The target was a WGR domain-containing protein from Pseudomonadota (predicted DNA-binding domain in MolR).

Target sequence: MRRFELIEGNSSKFWEVEQAASDLNIRWGRIGTAGQSQTKPCADAAKASAAPTRLVAEKTGKGYAEKSVSRRARRSAHRRRNPRR

Starting antibody Fv, numbered sequentially along each chain: VH: EVQLQESGPSLVKPSQTLSLTCSVTGDSISSGRWSWIRKFPGNKLEYMGYILYAGGTGYHPSLKSRISITRDTSKNQYYLQLNSVTTEDTATYYCASPSLEVWGAGTTVTVSS VL: DIVLTQSPATLSVTPGDSVSLSCRASQSLHDVLHWYQQKSHESPRLLIKYASELLSGIPSRFSGSGSGTDFTLSINSVETEDFGMYFCQQNVQPIYTFGGGTKLEIK

Here is the predicted structure of the unmutated complex.
């Protein structure tokens, strides 16, 4: 997941992008809020892998700056079930 | 329409500081990413660095110890300062708008005794 | 640290010839590669953005193609005003880089 921020006057915005299989998960809004999100399907995983490059270039041209994001190994939301009762 | 114009000295002595101004009209430098680029004799272009609306900067690694890009949003100007110049800094210097879509006319700076 | 390698370094042609200029990247750019023209005593002019998107006002004899690491600028039927330097440029990384340039000159 990559995160970008734009701070201009009293305006503070974020934009995030993450690939999930053949989809792009995009999130944006006011810094410090949950914001809004959108999932954009791509034709395949290769196109989903490539698409953030252009989106990022467009955002950085507008003055967004990439931020370091803490990486933490994500565990599946699913717990392993005990085999038997 | 966006226009950019570089200004500053055309001759600088070795070891001195090169200072250039980019004056911007037709757009506000309080938005987007504004750049300095130079072209060496022999037609090689080098992206020197940028300044953001909030004042954040990024610089070419080979220049990082000597370069400073600043701005004055009230004058709609941004500036290049390059310290400790040598003859290898002789080049035409350009400022450019976001995504390098519009370039200034360029100013040729010669570094010589 | 993305290196752009342009070839050939010089291309000598007669007006009316069609030509292709190459730009190769050291790592994938997707389509984030742009082409500039610089004539003598002029500033660089953006011709093509994002590999193939021709800017308004640029003659249709210019076109761009490619993605990933291999990109081509094509000029169909070169005109005398087309002679000059051509540069590719990437903005995938925060510090942009340019190719070494191709000089298009009259034969």

All structures and binding outcomes here came from computed models of the complex, and none was measured.

Step 1 made light L29Y/V32I, and the predicted consequence for complex formation was a loss. In the starting template, both positions in CDR-L1 faced a target helix: Leu29 grazed Thr53, and Val32 rested against Thr53, Arg54 and Ala57. The variant could not be docked reliably. Both mutations added bulk, so crowding was plausible, though neither could be blamed individually.

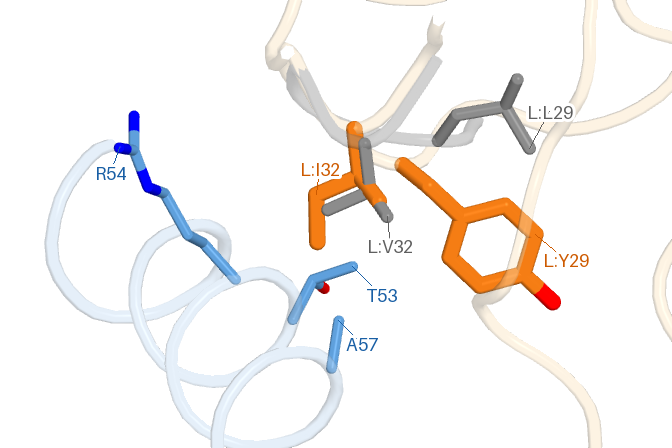
Light L29Y/V32I overlaid on the template's pose near target Thr53, Arg54 and Ala57, with old side chains gray, new ones orange and target residues blue. In every panel, a dashed line is a polar contact in that particular model; the discussion ignores those that don't recur across predictions.

In step 2, heavy G32A, predicted affinity went down. Gly32, in CDR-H1, had brushed target Gly61, Lys62 and Gly63, where the helix gives way to a loop. With alanine, the placement became uncertain. One added methyl group was enough, suggesting that this spot needed glycine's small size or its backbone freedom.

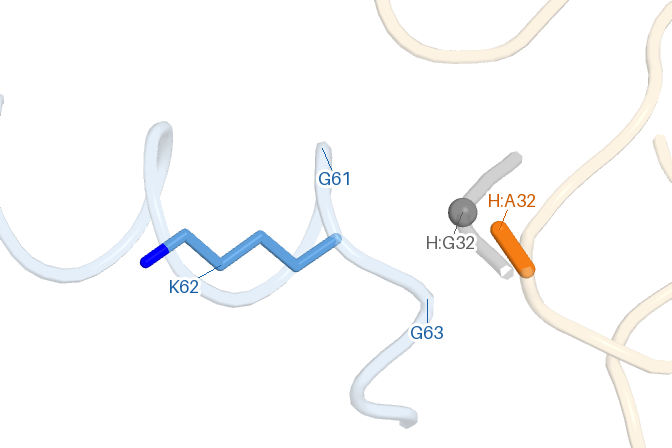
Heavy G32A beside target Gly61, Lys62 and Gly63.

Step 3 combined heavy A54G with light H30G, and my guess from the models was that binding weakened. Heavy Ala54 had only skimmed target Ile7, whereas light His30 had lain against Ala50 and Thr53 on the helix. No dependable complex emerged. Glycine removes packing surface and loosens a loop, and either could have mattered.

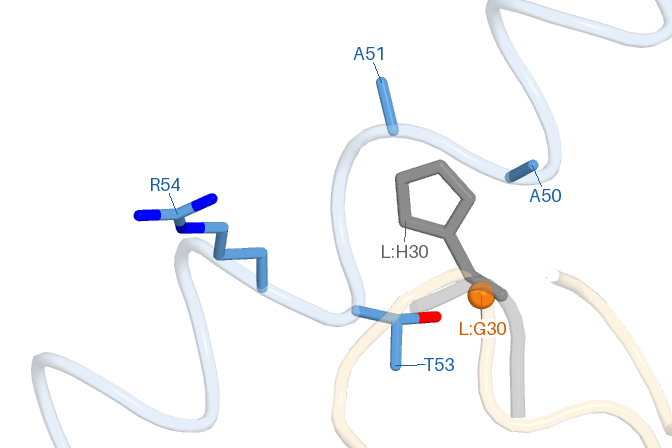
Light H30G near target Ala50, Ala51, Thr53 and Arg54.

Step 4, heavy L52I, came out ahead of the template in computed affinity. Leu52, in CDR-H2, had packed against target Gly63; isoleucine kept that contact and also reached Ala65. The two side chains are the same size but branch differently, so the gain probably came from a closer fit to these small loop residues. This variant became the template.

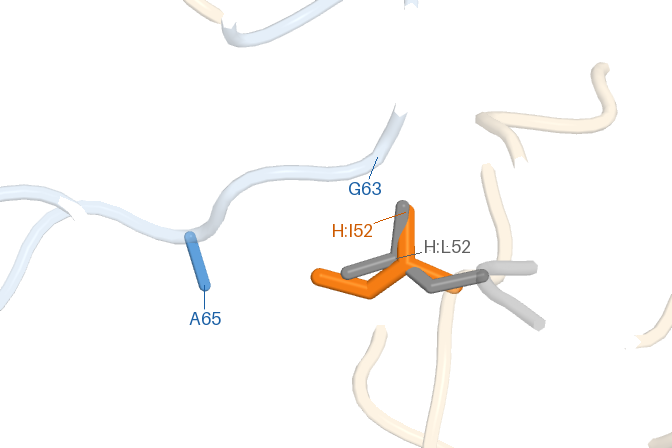
Heavy L52I next to target Gly63 and Ala65.

For step 5, heavy Y53I with light V32A, the modelled consequence was a large loss. In the new template, heavy Tyr53 hydrogen-bonded to the backbone of target Glu5 and covered strand residues Glu5, Leu6 and Ile7, along with Ala65. Isoleucine offered neither ring nor hydroxyl, while alanine shortened light Val32 against the helix. With both patches altered, no convincing binding mode was found.

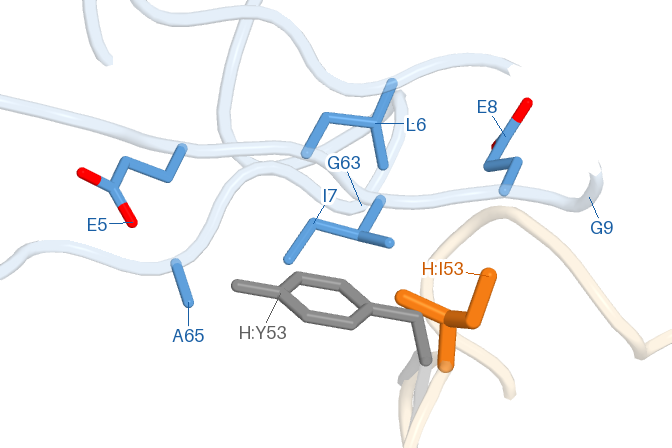
Heavy Y53I superimposed on the template's pose, with target Glu5 through Gly9, Gly63 and Ala65.

Step 6 tried heavy Y53W/P98V, and predicted affinity fell sharply. Tryptophan kept position 53 aromatic, but was larger and lacked the hydroxyl that can bond to a strand's backbone. Pro98, in CDR-H3, had made only glancing contact with target Gly61, though replacing a proline can also reshape a loop. The complex was too uncertain to show which mattered.

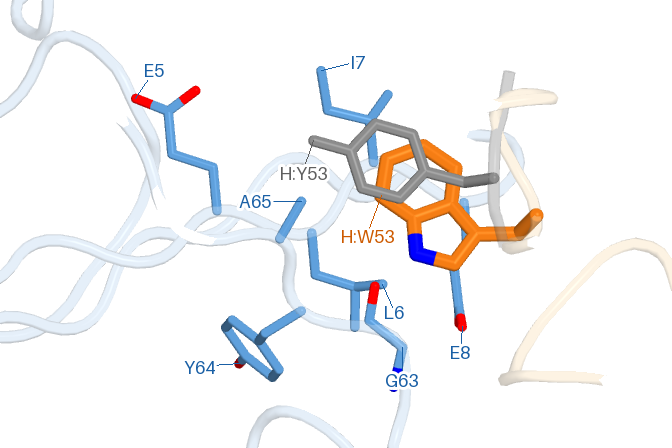
Heavy Y53W superimposed on the template's pose, with target Glu5 through Glu8 and Gly63 through Ala65.

Step 7 was light D31E, which I expected from the models to leave binding about unchanged. Asp31 had formed a salt bridge with target Arg54, and the longer glutamate kept it while also packing against the arginine. Elsewhere, heavy Gly32 gained a backbone hydrogen bond to target Glu8, heavy Tyr53 traded Leu6 and Ile7 for Gly9, and light Val32 lost Ala57. These shifts apparently cancelled, and the template stayed as it was.

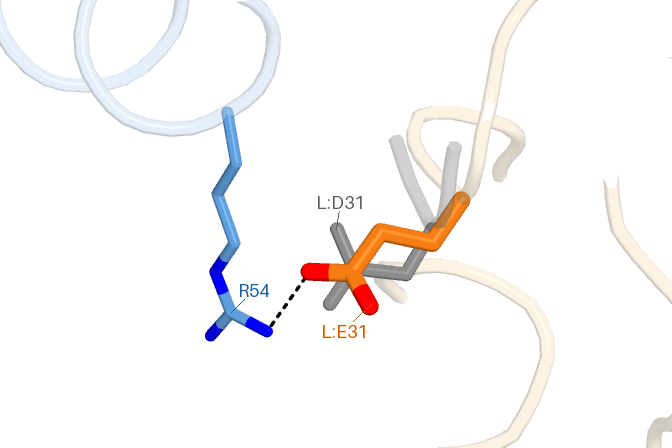
Light D31E beside target Arg54.

Step 8, heavy G32N with light Y50G, came out far behind the template in predicted affinity. Asparagine put a side chain where heavy Gly32 had passed close to target Glu8 and Gly61 through Gly63. Glycine removed the ring of light Tyr50, in CDR-L2, which had leaned on Arg54. Aromatic rings pair well with arginine, so either mutation could have explained the lack of a credible complex.

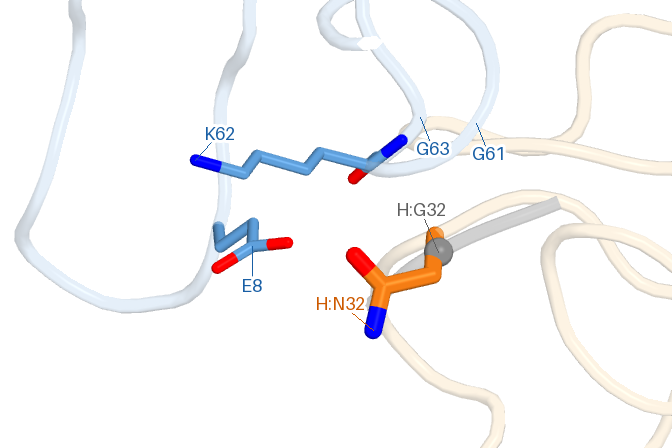
Heavy G32N overlaid on the template's pose near target Glu8, Gly61, Lys62 and Gly63.

Step 9 made light D31L/Y50L, and the computed effect on complex formation was a severe loss. Both original residues had engaged target Arg54, the aspartate through charge and the tyrosine through packing. The variant had no well-defined placement. Leucines supply neither a countercharge nor a flat ring, and probably made poor surroundings for the arginine.

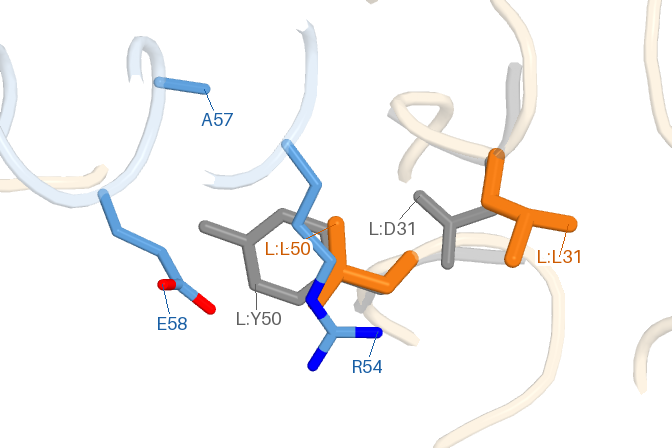
Light D31L/Y50L laid over the template's pose, with target Arg54, Ala57 and Glu58.

With heavy S31G/Y53L in step 10, predicted affinity dropped steeply. Ser31 had packed against target Glu8, and Tyr53 had held the adjoining stretch of the same strand. The mutations removed a hydroxyl from each, as well as the tyrosine's ring. The model could not settle on a complex, perhaps because little was left to grip the strand.

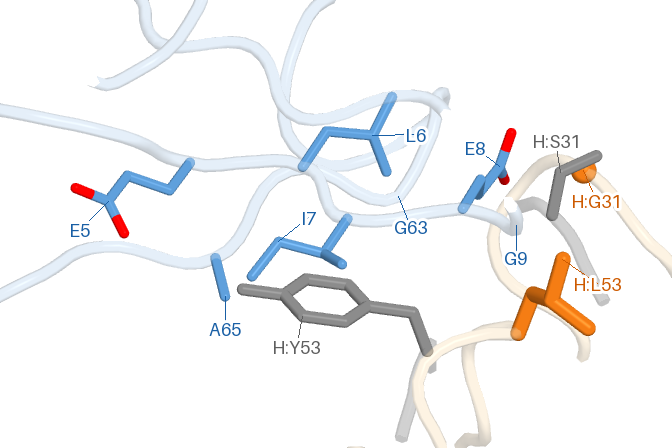
Heavy S31G/Y53L near target Glu5 through Gly9, Gly63 and Ala65.

Step 11 tested heavy Y53I alone, and my reading of the prediction was that it weakened binding. Isoleucine packed only against target Glu8, giving up the backbone hydrogen bond and the contacts with Glu5, Leu6, Ile7 and Ala65. This isolated the value of the tyrosine. The setback was smaller than in step 5, suggesting that light V32A had added to the damage there.

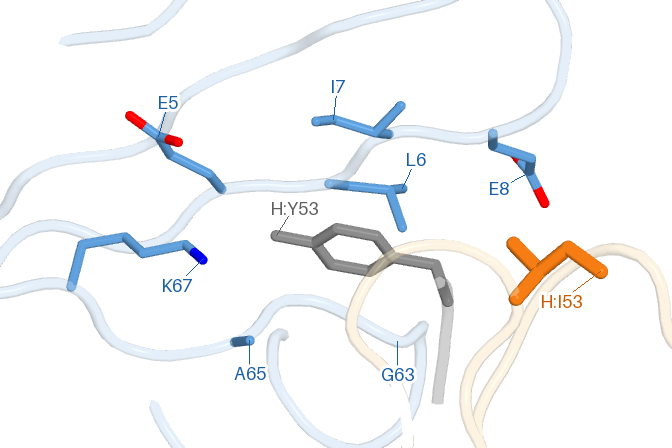
Heavy Y53I with target Glu5 through Glu8, Gly63, Ala65 and Lys67.

Step 12 paired heavy P98S with light D31E, and modelled affinity came out ahead of the template. Ser98 grazed target Gly61 much as proline had, but heavy Arg33 now packed against that glycine. Light Glu31 lay against Arg54, without a salt bridge in this model, and light Val32 lost Ala57. Because D31E alone had been neutral, the gain seemed to need the serine, alone or in combination, perhaps by letting nearby loops settle. Both mutations entered the template.

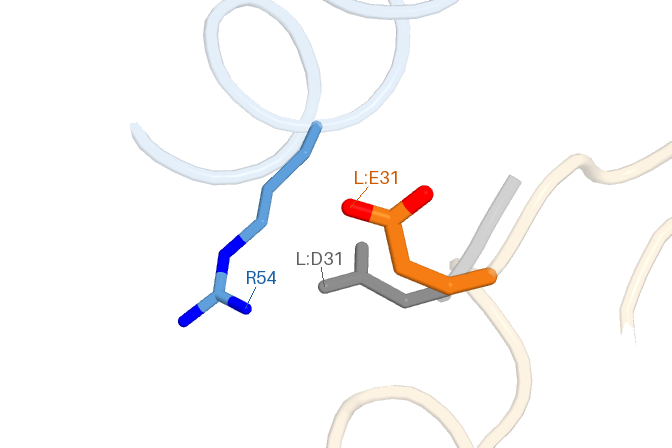
Light D31E alongside target Arg54.

Step 13 joined heavy R33N to light H30K, and the predicted result was a major loss. Asparagine shortened the side chain that had reached target Gly61. Lysine replaced the histidine ring on Ala50 and Thr53 with a flexible positive charge, on a helix already carrying Arg54. No trustworthy structure resulted, and this step could not separate the two effects.

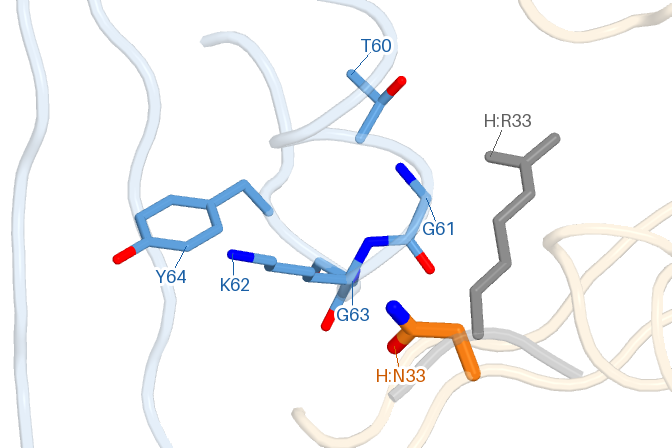
Heavy R33N overlaid on the template's pose near target Thr60 through Tyr64.

In step 14, heavy I52F with light V32K, computed affinity went far down. Ile52 had fitted against target Gly63 and Ala65, where phenylalanine may have been too bulky. Light Val32 had sat on Thr53 and Arg54, where lysine risked charge repulsion. Both explanations remained inferences, since the variant could not be placed with confidence.

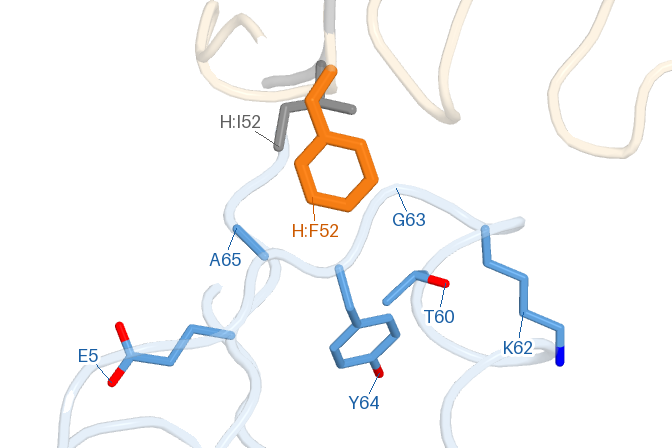
Heavy I52F superimposed on the template's pose, with target Glu5, Thr60 and Lys62 through Ala65.

Step 15 made heavy G32V/I52V, which I judged from the models to weaken binding greatly. Val32 only brushed target Gly61 through Gly63, and the shortened Val52 kept Gly63 but lost Ala65. Heavy Arg33 left Gly61, while heavy Tyr53 picked up Glu8 and lost both its packing and its hydrogen bond at Glu5. Small changes at these positions thus appeared to dislodge their neighbours too.

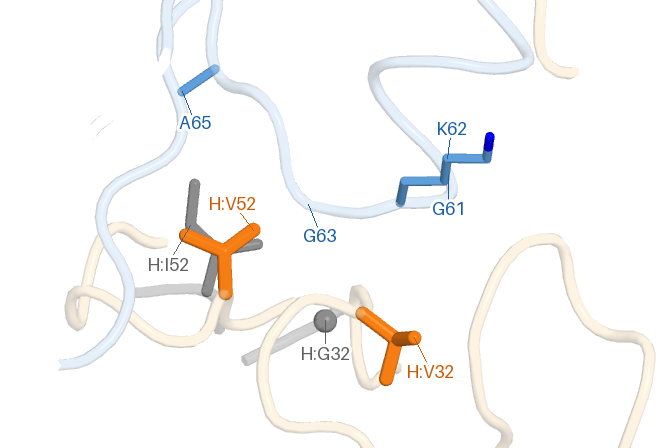
Heavy G32V/I52V beside target Gly61, Lys62, Gly63 and Ala65.

Step 16, heavy R33N on its own, finished far behind the template in predicted affinity. Arg33 had packed against target Gly61, and with asparagine there was no reliable complex. This mutation was therefore enough to account for step 13, leaving light H30K unresolved. The lost contact seemed modest for such an effect, so the arginine may also have supported the surrounding loops.

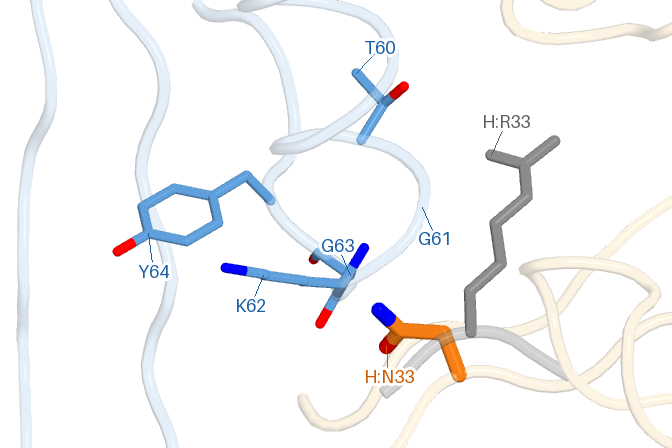
Heavy R33N laid over the template's pose, with target Thr60 through Tyr64.

For step 17, heavy I52L with light E31K, the modelled consequence was a large loss. Leucine undid the mutation that had reached target Ala65, and lysine put a positive charge where glutamate had lain against Arg54. The docking became ambiguous. Leucine had supported a complex in the starting design, so the charge reversal was the stronger suspect, although it was not tested alone.

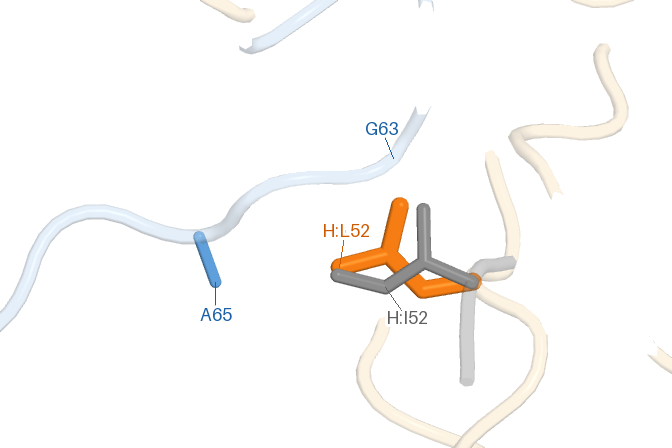
Heavy I52L near target Gly63 and Ala65.

Step 18 combined heavy G56Y with light P94T, and predicted affinity went up. Heavy position 56, in CDR-H2, had no consistent target contact as either glycine or tyrosine. Light Pro94, in CDR-L3, had none either, but threonine packed against Thr60 on the target helix. That contact offered a plausible explanation, though an indirect contribution from the tyrosine could not be excluded. Both mutations were kept.

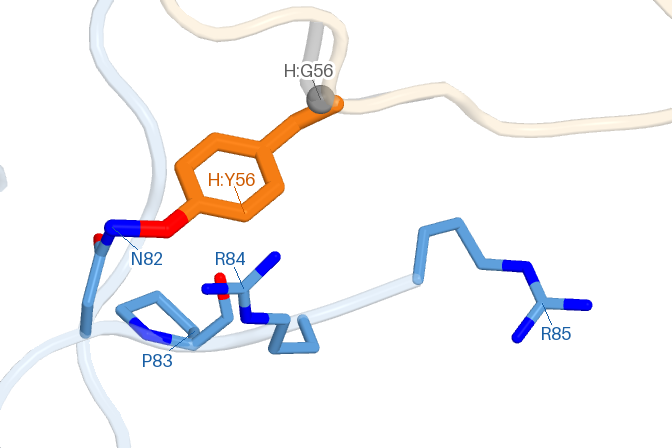
Heavy G56Y with target Asn82, Pro83, Arg84 and Arg85.

That variant was the best overall, carrying heavy L52I/G56Y/P98S and light D31E/P94T. It was predicted to bind far better than the starting design, with moderate confidence in the modelled interface.

Final sequence: VH: EVQLQESGPSLVKPSQTLSLTCSVTGDSISSGRWSWIRKFPGNKLEYMGYIIYAGYTGYHPSLKSRISITRDTSKNQYYLQLNSVTTEDTATYYCASSSLEVWGAGTTVTVSS VL: DIVLTQSPATLSVTPGDSVSLSCRASQSLHEVLHWYQQKSHESPRLLIKYASELLSGIPSRFSGSGSGTDFTLSINSVETEDFGMYFCQQNVQTIYTFGGGTKLEIK

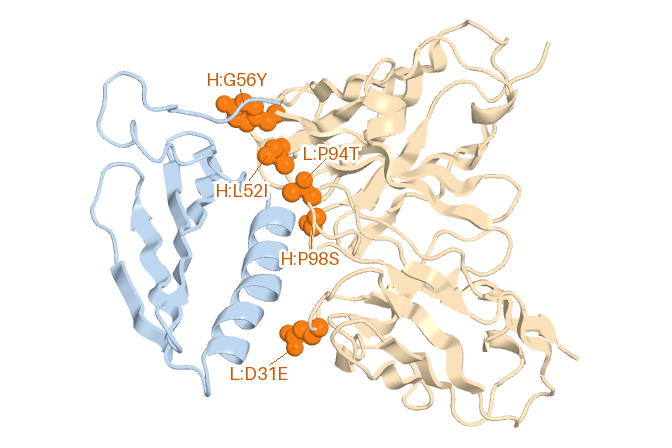
The whole final complex, with the target pale blue, the binder pale orange and side chains that differ from the start as orange spheres.

The predictions favored a binder that held the target's strand and adjoining loop with the heavy chain, and its helix largely with the light chain. On the heavy side, Tyr53 supplied a ring and a hydrogen bond to the Glu5 backbone, and Ser31 hydrogen-bonded to Glu8 in the final model. Position 52 did best with isoleucine against Gly63 and Ala65, position 33 with a long arginine reaching Gly61, and position 32 with glycine. Serine at 98 and tyrosine at 56 were each favored only as part of a pair.

On the light side, the models favored acidic and aromatic partners around target Arg54: Glu31 and Glu53 formed salt bridges in the final design, and Tyr50 packed alongside. His30, Val32, Val92 and Thr94 covered the helix from Ala50 to Thr60, with compact side chains at the last three. The clearest things to avoid were replacing heavy Tyr53 with an aliphatic residue, shortening heavy Arg33 and adding a side chain at heavy Gly32. Paired mutations also argued, less directly, against resizing heavy Ile52 or light Val32, and against putting lysine near Arg54 or swapping its partners for leucine.